User: What stands out on this patch of CdiI, a bacterial immunity protein, is a loop phenylalanine surrounded by acidic side chains. I want to know what makes a nanobody better against it. Here are the sequences, each numbered straight along the chain.
Target, CdiI: MNMEEILNPVEIAIDNEDSDDGFFSVGFILNFDVDQVPHNIGLCRDAYENPDSIYVEPDDQIYGFRTRNASFTVNELILTISLHDENKFYWDGSKSVRIKLDPKKKDDAVACLRRIFDLQP
Starting nanobody: QVQLVESGGGSVQAGGSLRLSCAASGKTDDISSMGWFRQAPGKEREGVAALIRVVGFTYYADSVKGRFTVSLDNAKNTVYLQMNSLKPEDTALYYCAARTRESFPLLEPGRYEYWGQGTQVTVSA

A model of the two together, with the target as the first chain:
Amino acid sequence: MNMEEILNPVEIAIDNEDSDDGFFSVGFILNFDVDQVPHNIGLCRDAYENPDSIYVEPDDQIYGFRTRNASFTVNELILTISLHDENKFYWDGSKSVRIKLDPKKKDDAVACLRRIFDLQP
Amino acid sequence: QVQLVESGGGSVQAGGSLRLSCAASGKTDDISSMGWFRQAPGKEREGVAALIRVVGFTYYADSVKGRFTVSLDNAKNTVYLQMNSLKPEDTALYYCAARTRESFPLLEPGRYEYWGQGTQVTVSA
């Protein structure tokens, strides 16, 4: 994978309900062919059980990791997720991914990402 | 409220096939995802396969990839699990589960709101 490549999701799943469980997630389905790498990237935070970390799952749970030090930025429709700890994406060792957001879902995705990345010690 | 009823379990020899069914009733229009989970004696419940209903995205545990297929019949509100090339390691109580929100990870049991009672699958050597 080229580290400058922008990933184009075929679907963005957003779970940002104000529920009693305090769970927030954003999932990017990149390819329906699960033999493709990457084919999906999920991020979630359990604000009640693990408020100080983000769980990131690229493709499969065997590649999943928790991070306490990550950030995101959005420029126009391009989301960049950056890892600032020892973690890296398994396919090329990169510390960041760039994802094009659907204009219709951008605001909802960003709102959910703010909750996911709002880490509490 | 959603109710889920599994069927199709049974005993087969290794290499055989079974097809599980899960009929959903109640407020089924609220269902966003459905999946199959299993629990062997003395082990934790684990995800097997899941489907996001609206887009038809399917996801499989590595241990069943290529052997199991999840599908949905929207007209019957019924999800299926076609299990081929069964192994003794597949022996477990199989549960259907459903949830009303699209959420990741897809195979996390704690994100599923509704559960069936389970159907037993036994695979002999």
């Amino acid at each position: 994978m080229n580290m400058e490549e922008i990933l184009n999701p075929v679907e963005i799943a957003i779970d940002n309900e104000d529920s009693d469980d305090g769970f927030f997630s954003v999932g990017f389905i990149l390819n329906f062919d699960v033999d493709q790498v990457p084919h999906n990237i999920g991020l979630c935070r359990d604000a009640y059980e693990n408020p100080d970390s983000i769980y990131v799952e690229p493709d499969d749970q065997i590649y999943g990791f928790r991070t306490r030090n990550a950030s995101f930025t959005v420029n126009e429709l391009i989301l960049t997720i950056s890892l600032h700890d020892e973690n890296k994406f398994y396919w090329d060792g990169s510390k960041s991914v760039r994802i094009k957001l659907d204009p219709k879902k951008k605001d909802d995705a960003v709102a959910c990402l703010r909750r996911i990345f709002d880490l509490q010690p | 409220q959603v109710q889920l009823v599994e069927s199709g379990g049974g005993s087969v020899q290794a290499g055989g096939s079974l097809r599980l069914s899960c009929a959903a009733s109640g407020k089924t229009d609220d269902i966003s995802s459905m999946g199959w989970f299993r629990q062997a004696p003395g082990k934790e419940r684990e995800g097997v396969a899941a489907l996001i209903r609206v887009v038809g995205f399917t996801y499989y545990a590595d241990s069943v990839k290529g052997r199991f297929t999840v599908s949905l019949d929207n007209a019957k509100n019924t999800v299926y699990l076609q299990m081929n090339s069964l192994k003794p390691e597949d022996t477990a109580l199989y549960y259907c589960a459903a949830r009303t929100r699209e959420s990741f990870p897809l195979l996390e049991p704690g994100r599923y709101e509704y559960w069936g009672q389970g159907t037993q699958v036994t695979v002999s050597a």
How does the starting design meet that patch?

Expert: The phenylalanine is the target's F32, and the acids around it include E11, D15, E17, D21, D59 and D60. The binder's V55 and F57, in CDR2, pack against F32, and Y59 hydrogen-bonds to the backbone of D59. In CDR3, R101 forms salt bridges with D15 and D21, R111 forms another with D21, S103 hydrogen-bonds to D15 and S25, and F104 packs on A13, G27 and G42. The structures are computed, and every effect on binding is presumably a reasonable guess by a structure prediction model, not a measurement.

User: Start in CDR1 with the S32Y mutation, a small polar side chain swapped for a large aromatic one. What happens?

Expert: The modelled interaction gets stronger, so this mutant becomes the running best and Y32 is carried forward. S32 has no steady target contact, and Y32 only brushes the target's A13. Elsewhere, Y59 adds a hydrogen bond to the backbone of D60, and F104 now packs on N40. The new side chain's own contact is too slight to explain the gain.

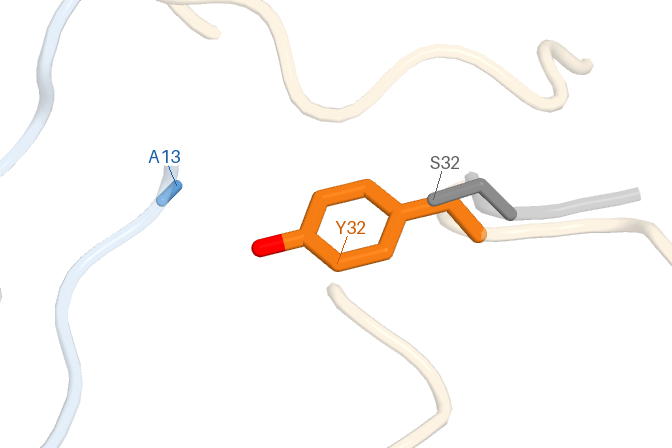
S32Y in close-up, with the old side chain in gray, the new one in orange and the target's A13 in blue. Throughout, dashed lines are the polar contacts of just the one model drawn; the text follows the consensus of the predictions, so the two can differ.

User: Now E102D in CDR3. The charge stays and the side chain gets shorter. Does that matter?

Expert: It does: the mutant underperforms the running best in silico, which stays as it was. E102 sits near the target's E11, a like charge. D102 lightly touches A13, I14, D15 and S25 instead, and the binder's Y60 gains packing on V34. None of this clearly explains the loss.

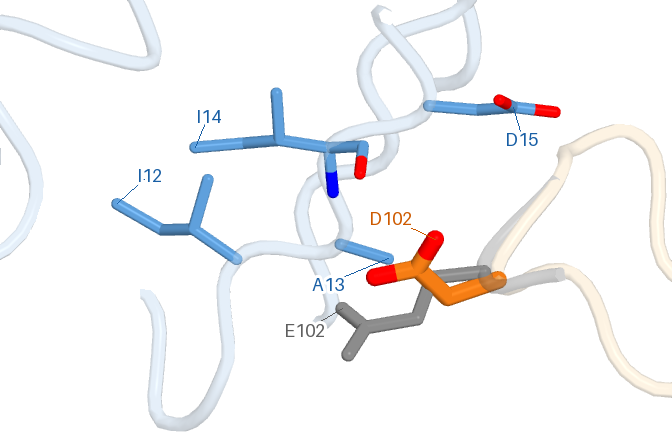
E102D in close-up, with the target's I12, A13, I14 and D15.

User: What about two CDR3 mutations together, F104L+R111T?

Expert: The modelled interaction gets far weaker, and the running best stands. F104 packs on the target's A13, G27, I29, N40 and G42, while R111 pairs with D21 and packs on F23. The mutant has no placement reliable enough to read contacts from. It gives up an aromatic ring and a positive charge at once, and either loss could plausibly hurt; this pair can't say which does.

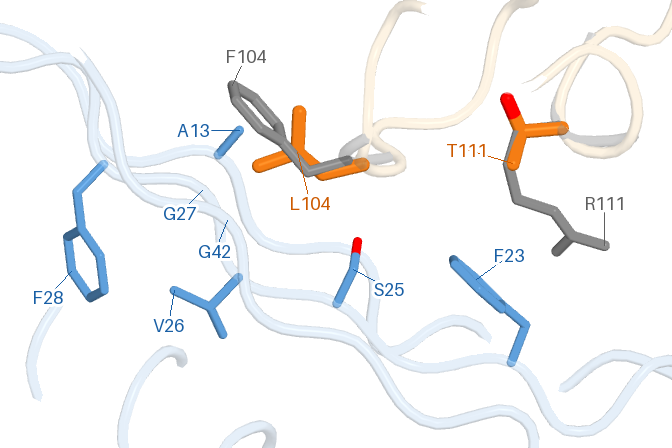
F104L+R111T laid onto the earlier design's pose, with target residues including A13, F23, G27 and G42.

User: And S103P, also in CDR3?

Expert: It falls far below the running best in silico and is not kept. S103 hydrogen-bonds to the target's D15 and packs on it. With P103 the model finds no dependable pose. Proline's side chain has no polar group to replace serine's hydroxyl, which is a likely part of the problem.

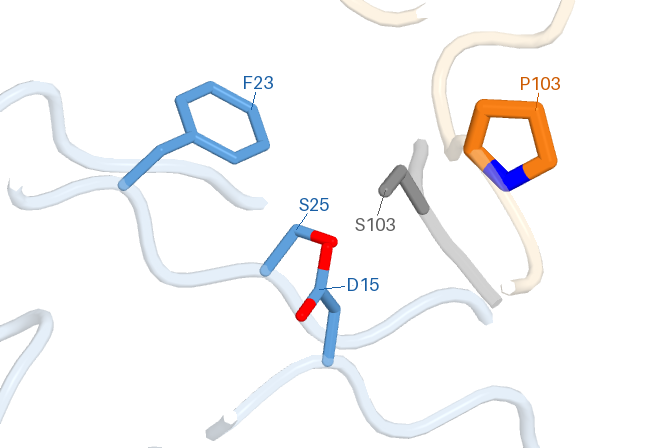
S103P laid onto the earlier design's pose, with the target's D15, F23 and S25.

User: Suppose position 103 gets a histidine, which is polar but bigger, alongside a change in CDR1: Y32V+S103H.

Expert: That mutant underperforms by a wide margin, so Y32 and S103 both stay. Y32 merely grazes A13, while S103 holds D15 through a hydrogen bond and packing. Neither replacement is placed with confidence. Histidine's extra bulk may fit poorly where serine sat, but Y32V changes too, so the blame can't be assigned.

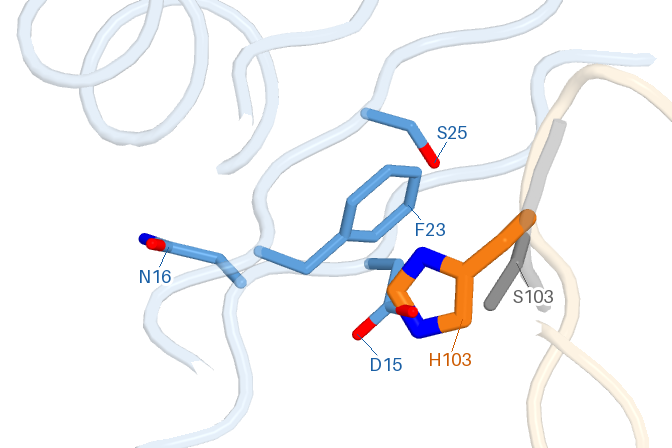
S103H laid onto the earlier design's pose, with the target's D15, N16, F23 and S25.

User: Next is a pair of leucines, Y59L in CDR2 and E102L in CDR3. How does Y59L+E102L do?

Expert: The modelled interaction gets much weaker, and the running best is unchanged. Y59 hydrogen-bonds to the backbone of the target's D59 and D60; L59 has no side-chain group for that and only skims N40 and D59. L102 does pack on A13, but V55 loses its packing on E11 and R101 its packing on D15. Losing the tyrosine's polar group is a reasonable suspect, though the two mutations aren't separated here.

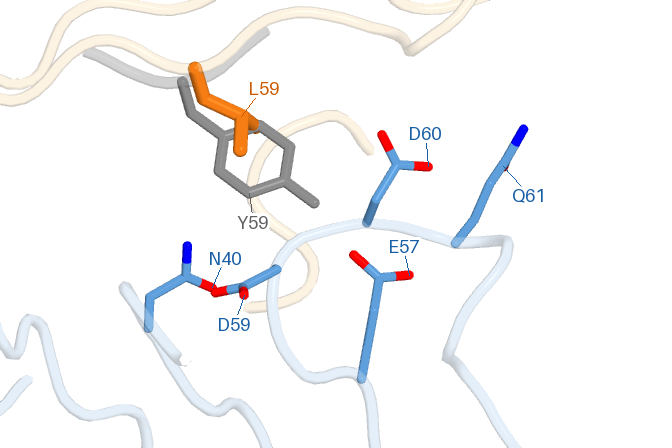
Y59L in close-up, with the target's N40, E57, D59, D60 and Q61.

User: Then F57L+R111K, one mutation in CDR2 and one in CDR3. Both look conservative.

Expert: Conservative or not, the mutant is far worse in silico, and neither change is carried forward. F57 packs on the target's I29 and F32, and R111 pairs with D21 while packing on F23. No trustworthy pose emerges for L57 or K111. Lysine keeps the positive charge, so charge alone may not be enough at 111, unless the lost aromatic ring at 57 is what does the damage.

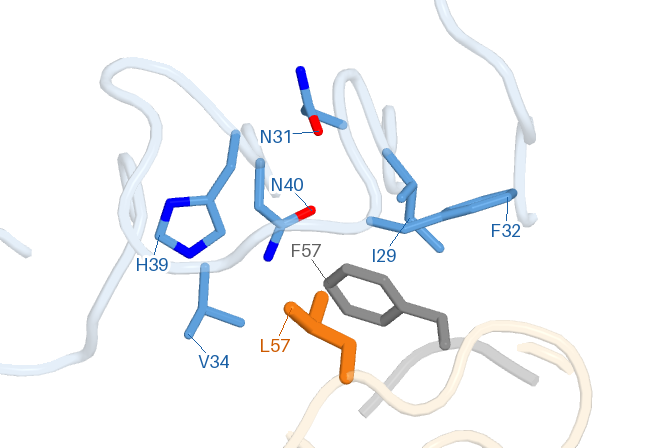
F57L in close-up, with target residues including I29, F32, V34 and H39.

User: Try E102V by itself, then. It takes a negative charge away from an acidic surface.

Expert: Even so, the modelled interaction weakens greatly, and E102 stays. V102 packs on the target's A13 and no longer sits as a like charge beside E11. Y59 trades its hydrogen bond with the backbone of D60 for one with the backbone of Q61, and K65 loses its packing on V34. On charge alone one would expect a gain, so the contacts leave this result unexplained.

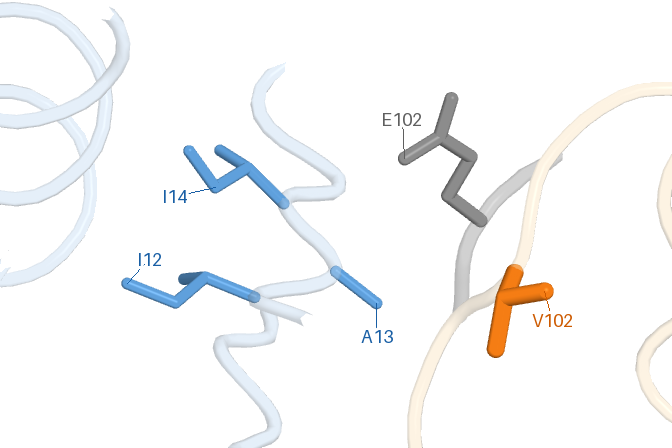
E102V in close-up, with the target's I12, A13 and I14.

User: And E102L+S103G, two neighbours in CDR3?

Expert: This one also drops far below the running best, which holds. The pair replaces E102, near E11, and S103, which hydrogen-bonds to D15. The model gives no reliable position for either new residue. Glycine has no side chain to make the serine's bond, a probable cost, but the leucine beside it may contribute as well.

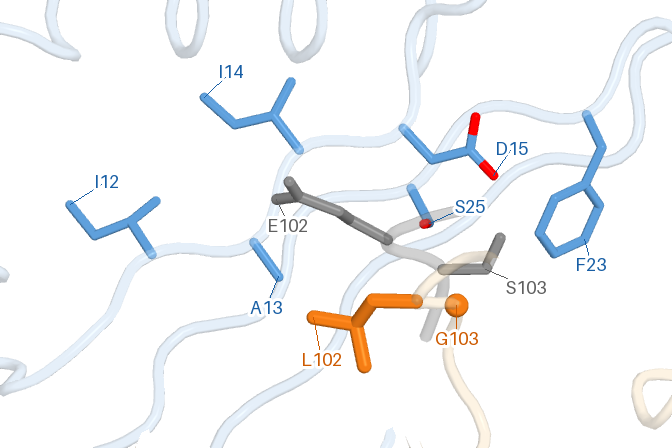
E102L+S103G in close-up, with target residues including A13, D15, F23 and S25.

User: What does R111V do on its own?

Expert: It makes the modelled interaction far weaker, so R111 remains. This mutant isolates the position: R111 forms a salt bridge with the target's D21 and packs on F23, and with V111 the pose is no longer reliable. Valine is uncharged and can't pair with D21, which probably accounts for much of the drop.

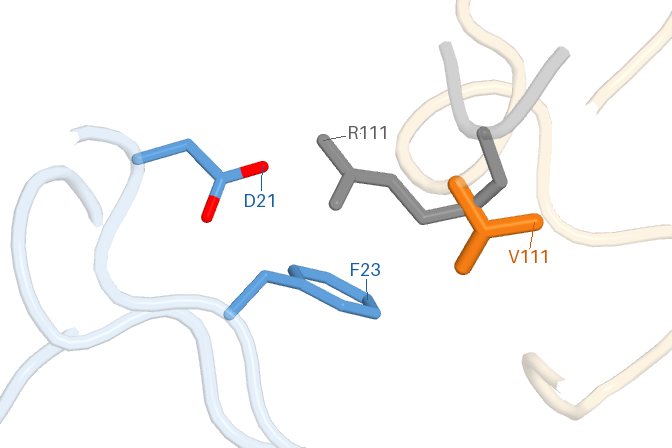
R111V in close-up, with the target's D21 and F23.

User: And F104N, a polar side chain in place of the aromatic one in CDR3?

Expert: It underperforms heavily in silico, and F104 is retained. F104 packs on the target's A13, G27, I29, N40 and G42, and its backbone hydrogen-bonds to S25. N104 gets no confident placement. Asparagine is smaller and polar, so it likely can't replace the ring's packing.

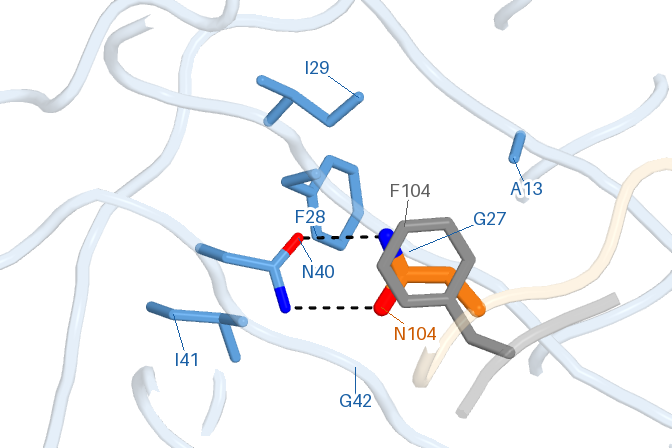
F104N in close-up, with target residues including A13, G27, I29, N40 and G42.

User: Go the other way in size at 104 and adjust a nearby position too: F104W+L107I, both in CDR3.

Expert: This mutant outperforms in silico and becomes the running best, so W104 and I107 are both carried forward with Y32. W104 keeps the packing on A13, G27, I29 and G42 and the backbone hydrogen bond to S25, and adds a hydrogen bond to N40. I107 packs on Q61, where L107 has no steady contact. Tryptophan offers a larger aromatic surface plus a polar group, which may help, but the two mutations arrive together and can't be credited separately.

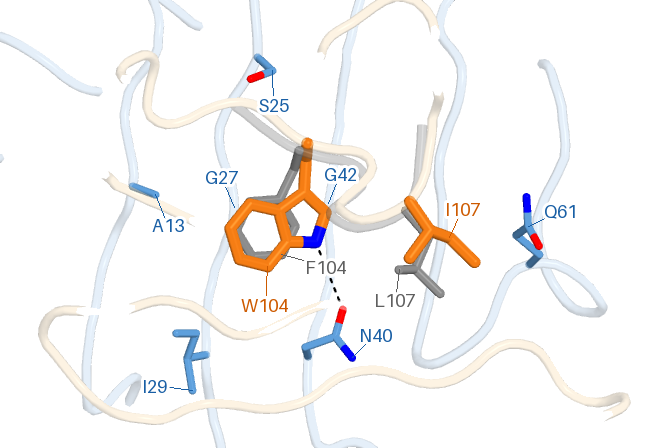
F104W+L107I in close-up, with target residues including A13, G27, N40 and Q61.

User: From that new running best, what does I107Y do?

Expert: The modelled interaction gets weaker, and I107 stays. Y107 still packs on Q61, and P105 picks up packing on E57. Against that, Y59 loses its hydrogen bonds to E57 and to the backbone of Q61, and W104 loses the one to N40. The larger side chain may be disturbing its neighbours.

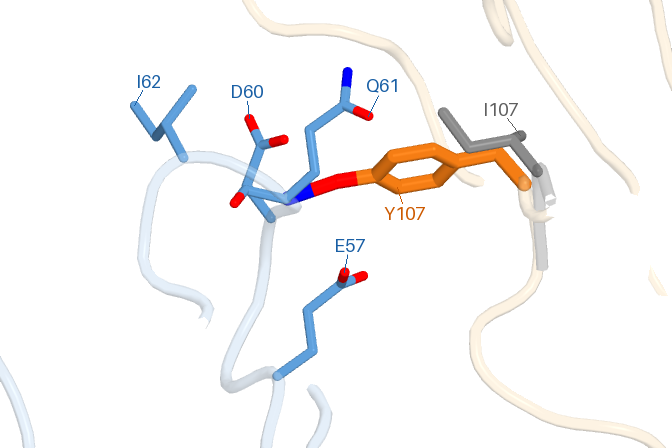
I107Y in close-up, with the target's E57, D60, Q61 and I62.

User: Now E102D+W104F, which puts the phenylalanine back at 104 and shortens the acid at 102.

Expert: The mutant is far weaker in the model, so E102 and W104 hold their places. W104 packs on A13, G27, I29 and G42 and hydrogen-bonds to N40; in the mutant neither new residue has a confident pose. Phenylalanine can't make the tryptophan's side-chain hydrogen bond, but that alone hardly explains so large a fall, and the change at 102 is mixed in.

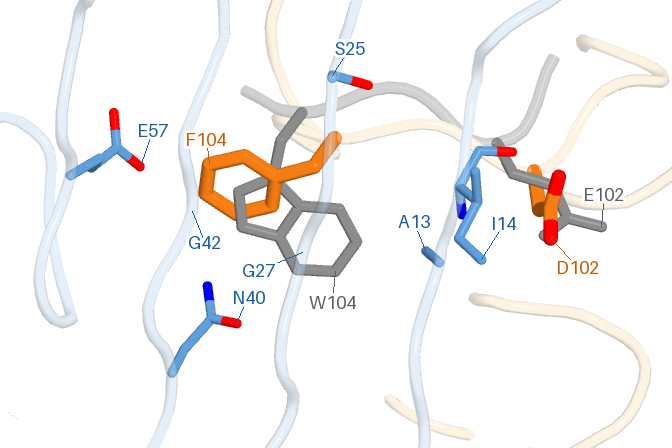
E102D+W104F in close-up, with target residues including A13, G27, N40 and G42.

User: What if E102D comes with a CDR2 mutation instead, T58P+E102D?

Expert: That one roughly ties with the running best, which is kept. P58, like T58, only grazes the target, at F32 and V34. D102 sits near D15, a like charge, and S103 loses its hydrogen bond to D15, while R101 gains a salt bridge with E17. Those gains and losses may offset each other.

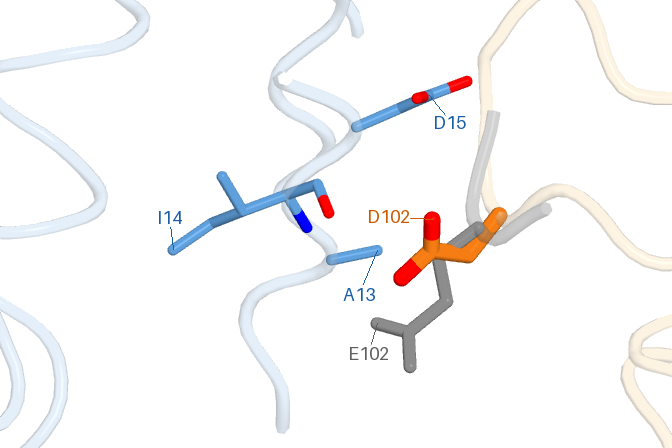
E102D in close-up, with the target's A13, I14 and D15.

User: And E102D+I107Y?

Expert: It underperforms, and the running best doesn't change. Y107 gains plenty: packing on E57, D60 and Q61, and a backbone hydrogen bond to E57. But D102 again lies near D15, and Y59 loses its hydrogen bond to E57 and its packing on D60. More contact at 107 evidently doesn't guarantee a better prediction, and the pair doesn't show which mutation costs more.

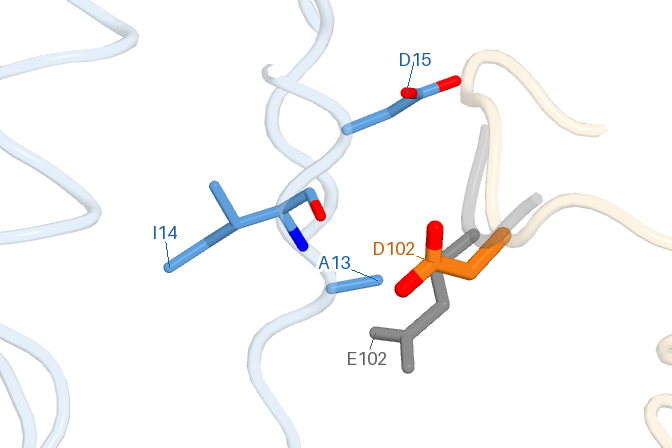
E102D in close-up, with the target's A13, I14 and D15.

User: Y59F removes just a hydroxyl from CDR2. Is that noticeable?

Expert: Yes, the modelled interaction gets weaker, and Y59 is kept. Y59 hydrogen-bonds to E57 and to the backbone of Q61, and packs on D60. F59 packs on D59 but makes neither hydrogen bond. Since the ring remains, the missing hydroxyl is the likely reason.

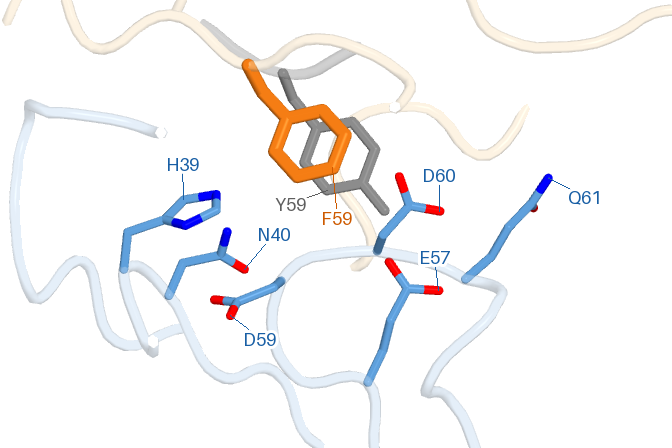
Y59F in close-up, with target residues including E57, D59, D60 and Q61.

User: With so many acids around, how about two arginines, Y32R+F57R?

Expert: The mutant is far worse in silico, and both aromatic residues stay. R32 finds no steady target contact. R57 hydrogen-bonds to H39 and to the backbone of D59, but the packing of F57 on I29, F32 and N40 is gone, and Y59 loses its contacts with E57, D60 and Q61. A charged side chain is probably a poor substitute against I29 and F32, though the change at 32 may add to the loss.

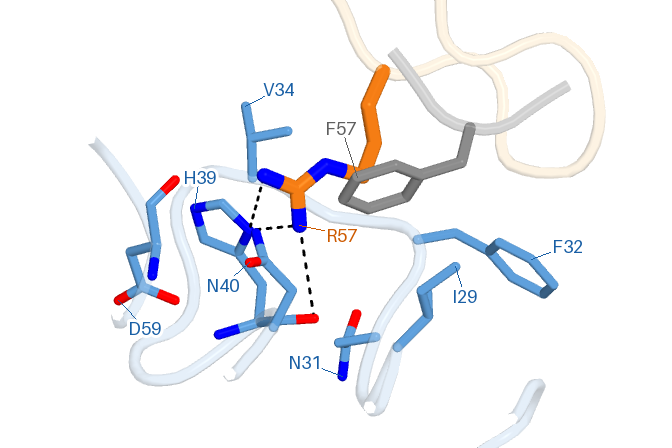
F57R in close-up, with target residues including I29, F32, H39 and D59.

User: Which design comes out on top?

Expert: The mutant that carries S32Y, F104W and L107I. Its modelled interaction is far stronger than that of the starting design.
Final nanobody: QVQLVESGGGSVQAGGSLRLSCAASGKTDDIYSMGWFRQAPGKEREGVAALIRVVGFTYYADSVKGRFTVSLDNAKNTVYLQMNSLKPEDTALYYCAARTRESWPLIEPGRYEYWGQGTQVTVSA

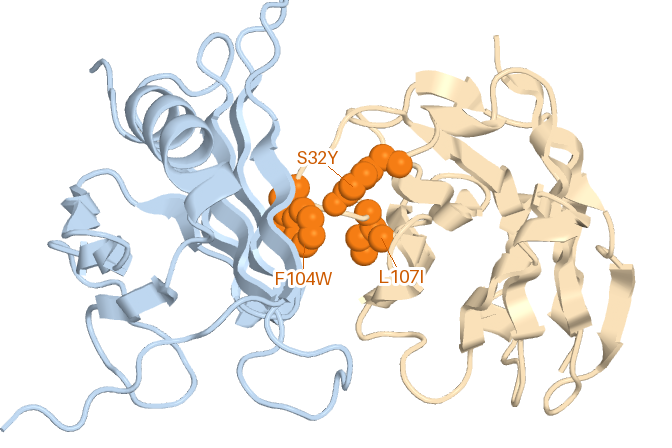
The whole final complex, with the target in pale blue, the binder in pale orange and the changed side chains as orange spheres.

User: So what does this target want from a binder?

Expert: The predictions favor a mix of aromatic packing and well-placed polar groups.

At 104, they favor a large aromatic side chain against A13, G27, I29 and G42. Asparagine fails there alone, and leucine fails in company. Tryptophan does well, though it arrives with I107. At 57, phenylalanine suits I29 and F32; leucine and arginine both do badly, but only in pairs.

At 111, arginine suits D21 and F23. Valine is costly alone, while threonine and lysine are tested only beside other mutations. R101 also pairs with D15 and D21, but it is never varied, so its importance is an inference from contacts.

At 103, a small polar serine suits D15: proline is costly alone, and histidine and glycine do poorly in pairs. At 59, tyrosine's hydroxyl appears to earn its place. At 32, tyrosine helps by itself, for reasons the contacts don't show. At 107, isoleucine is favored over tyrosine, despite tyrosine's extra contacts.

Position 102 is the caution. Glutamate sits among acids, yet valine is far worse and aspartate worse when tried alone; aspartate only draws level alongside T58P. So avoid assuming that removing a like charge, adding an arginine or gaining a contact must help. What the predictions favor is keeping the aromatic packing and the pairings with D15 and D21 intact.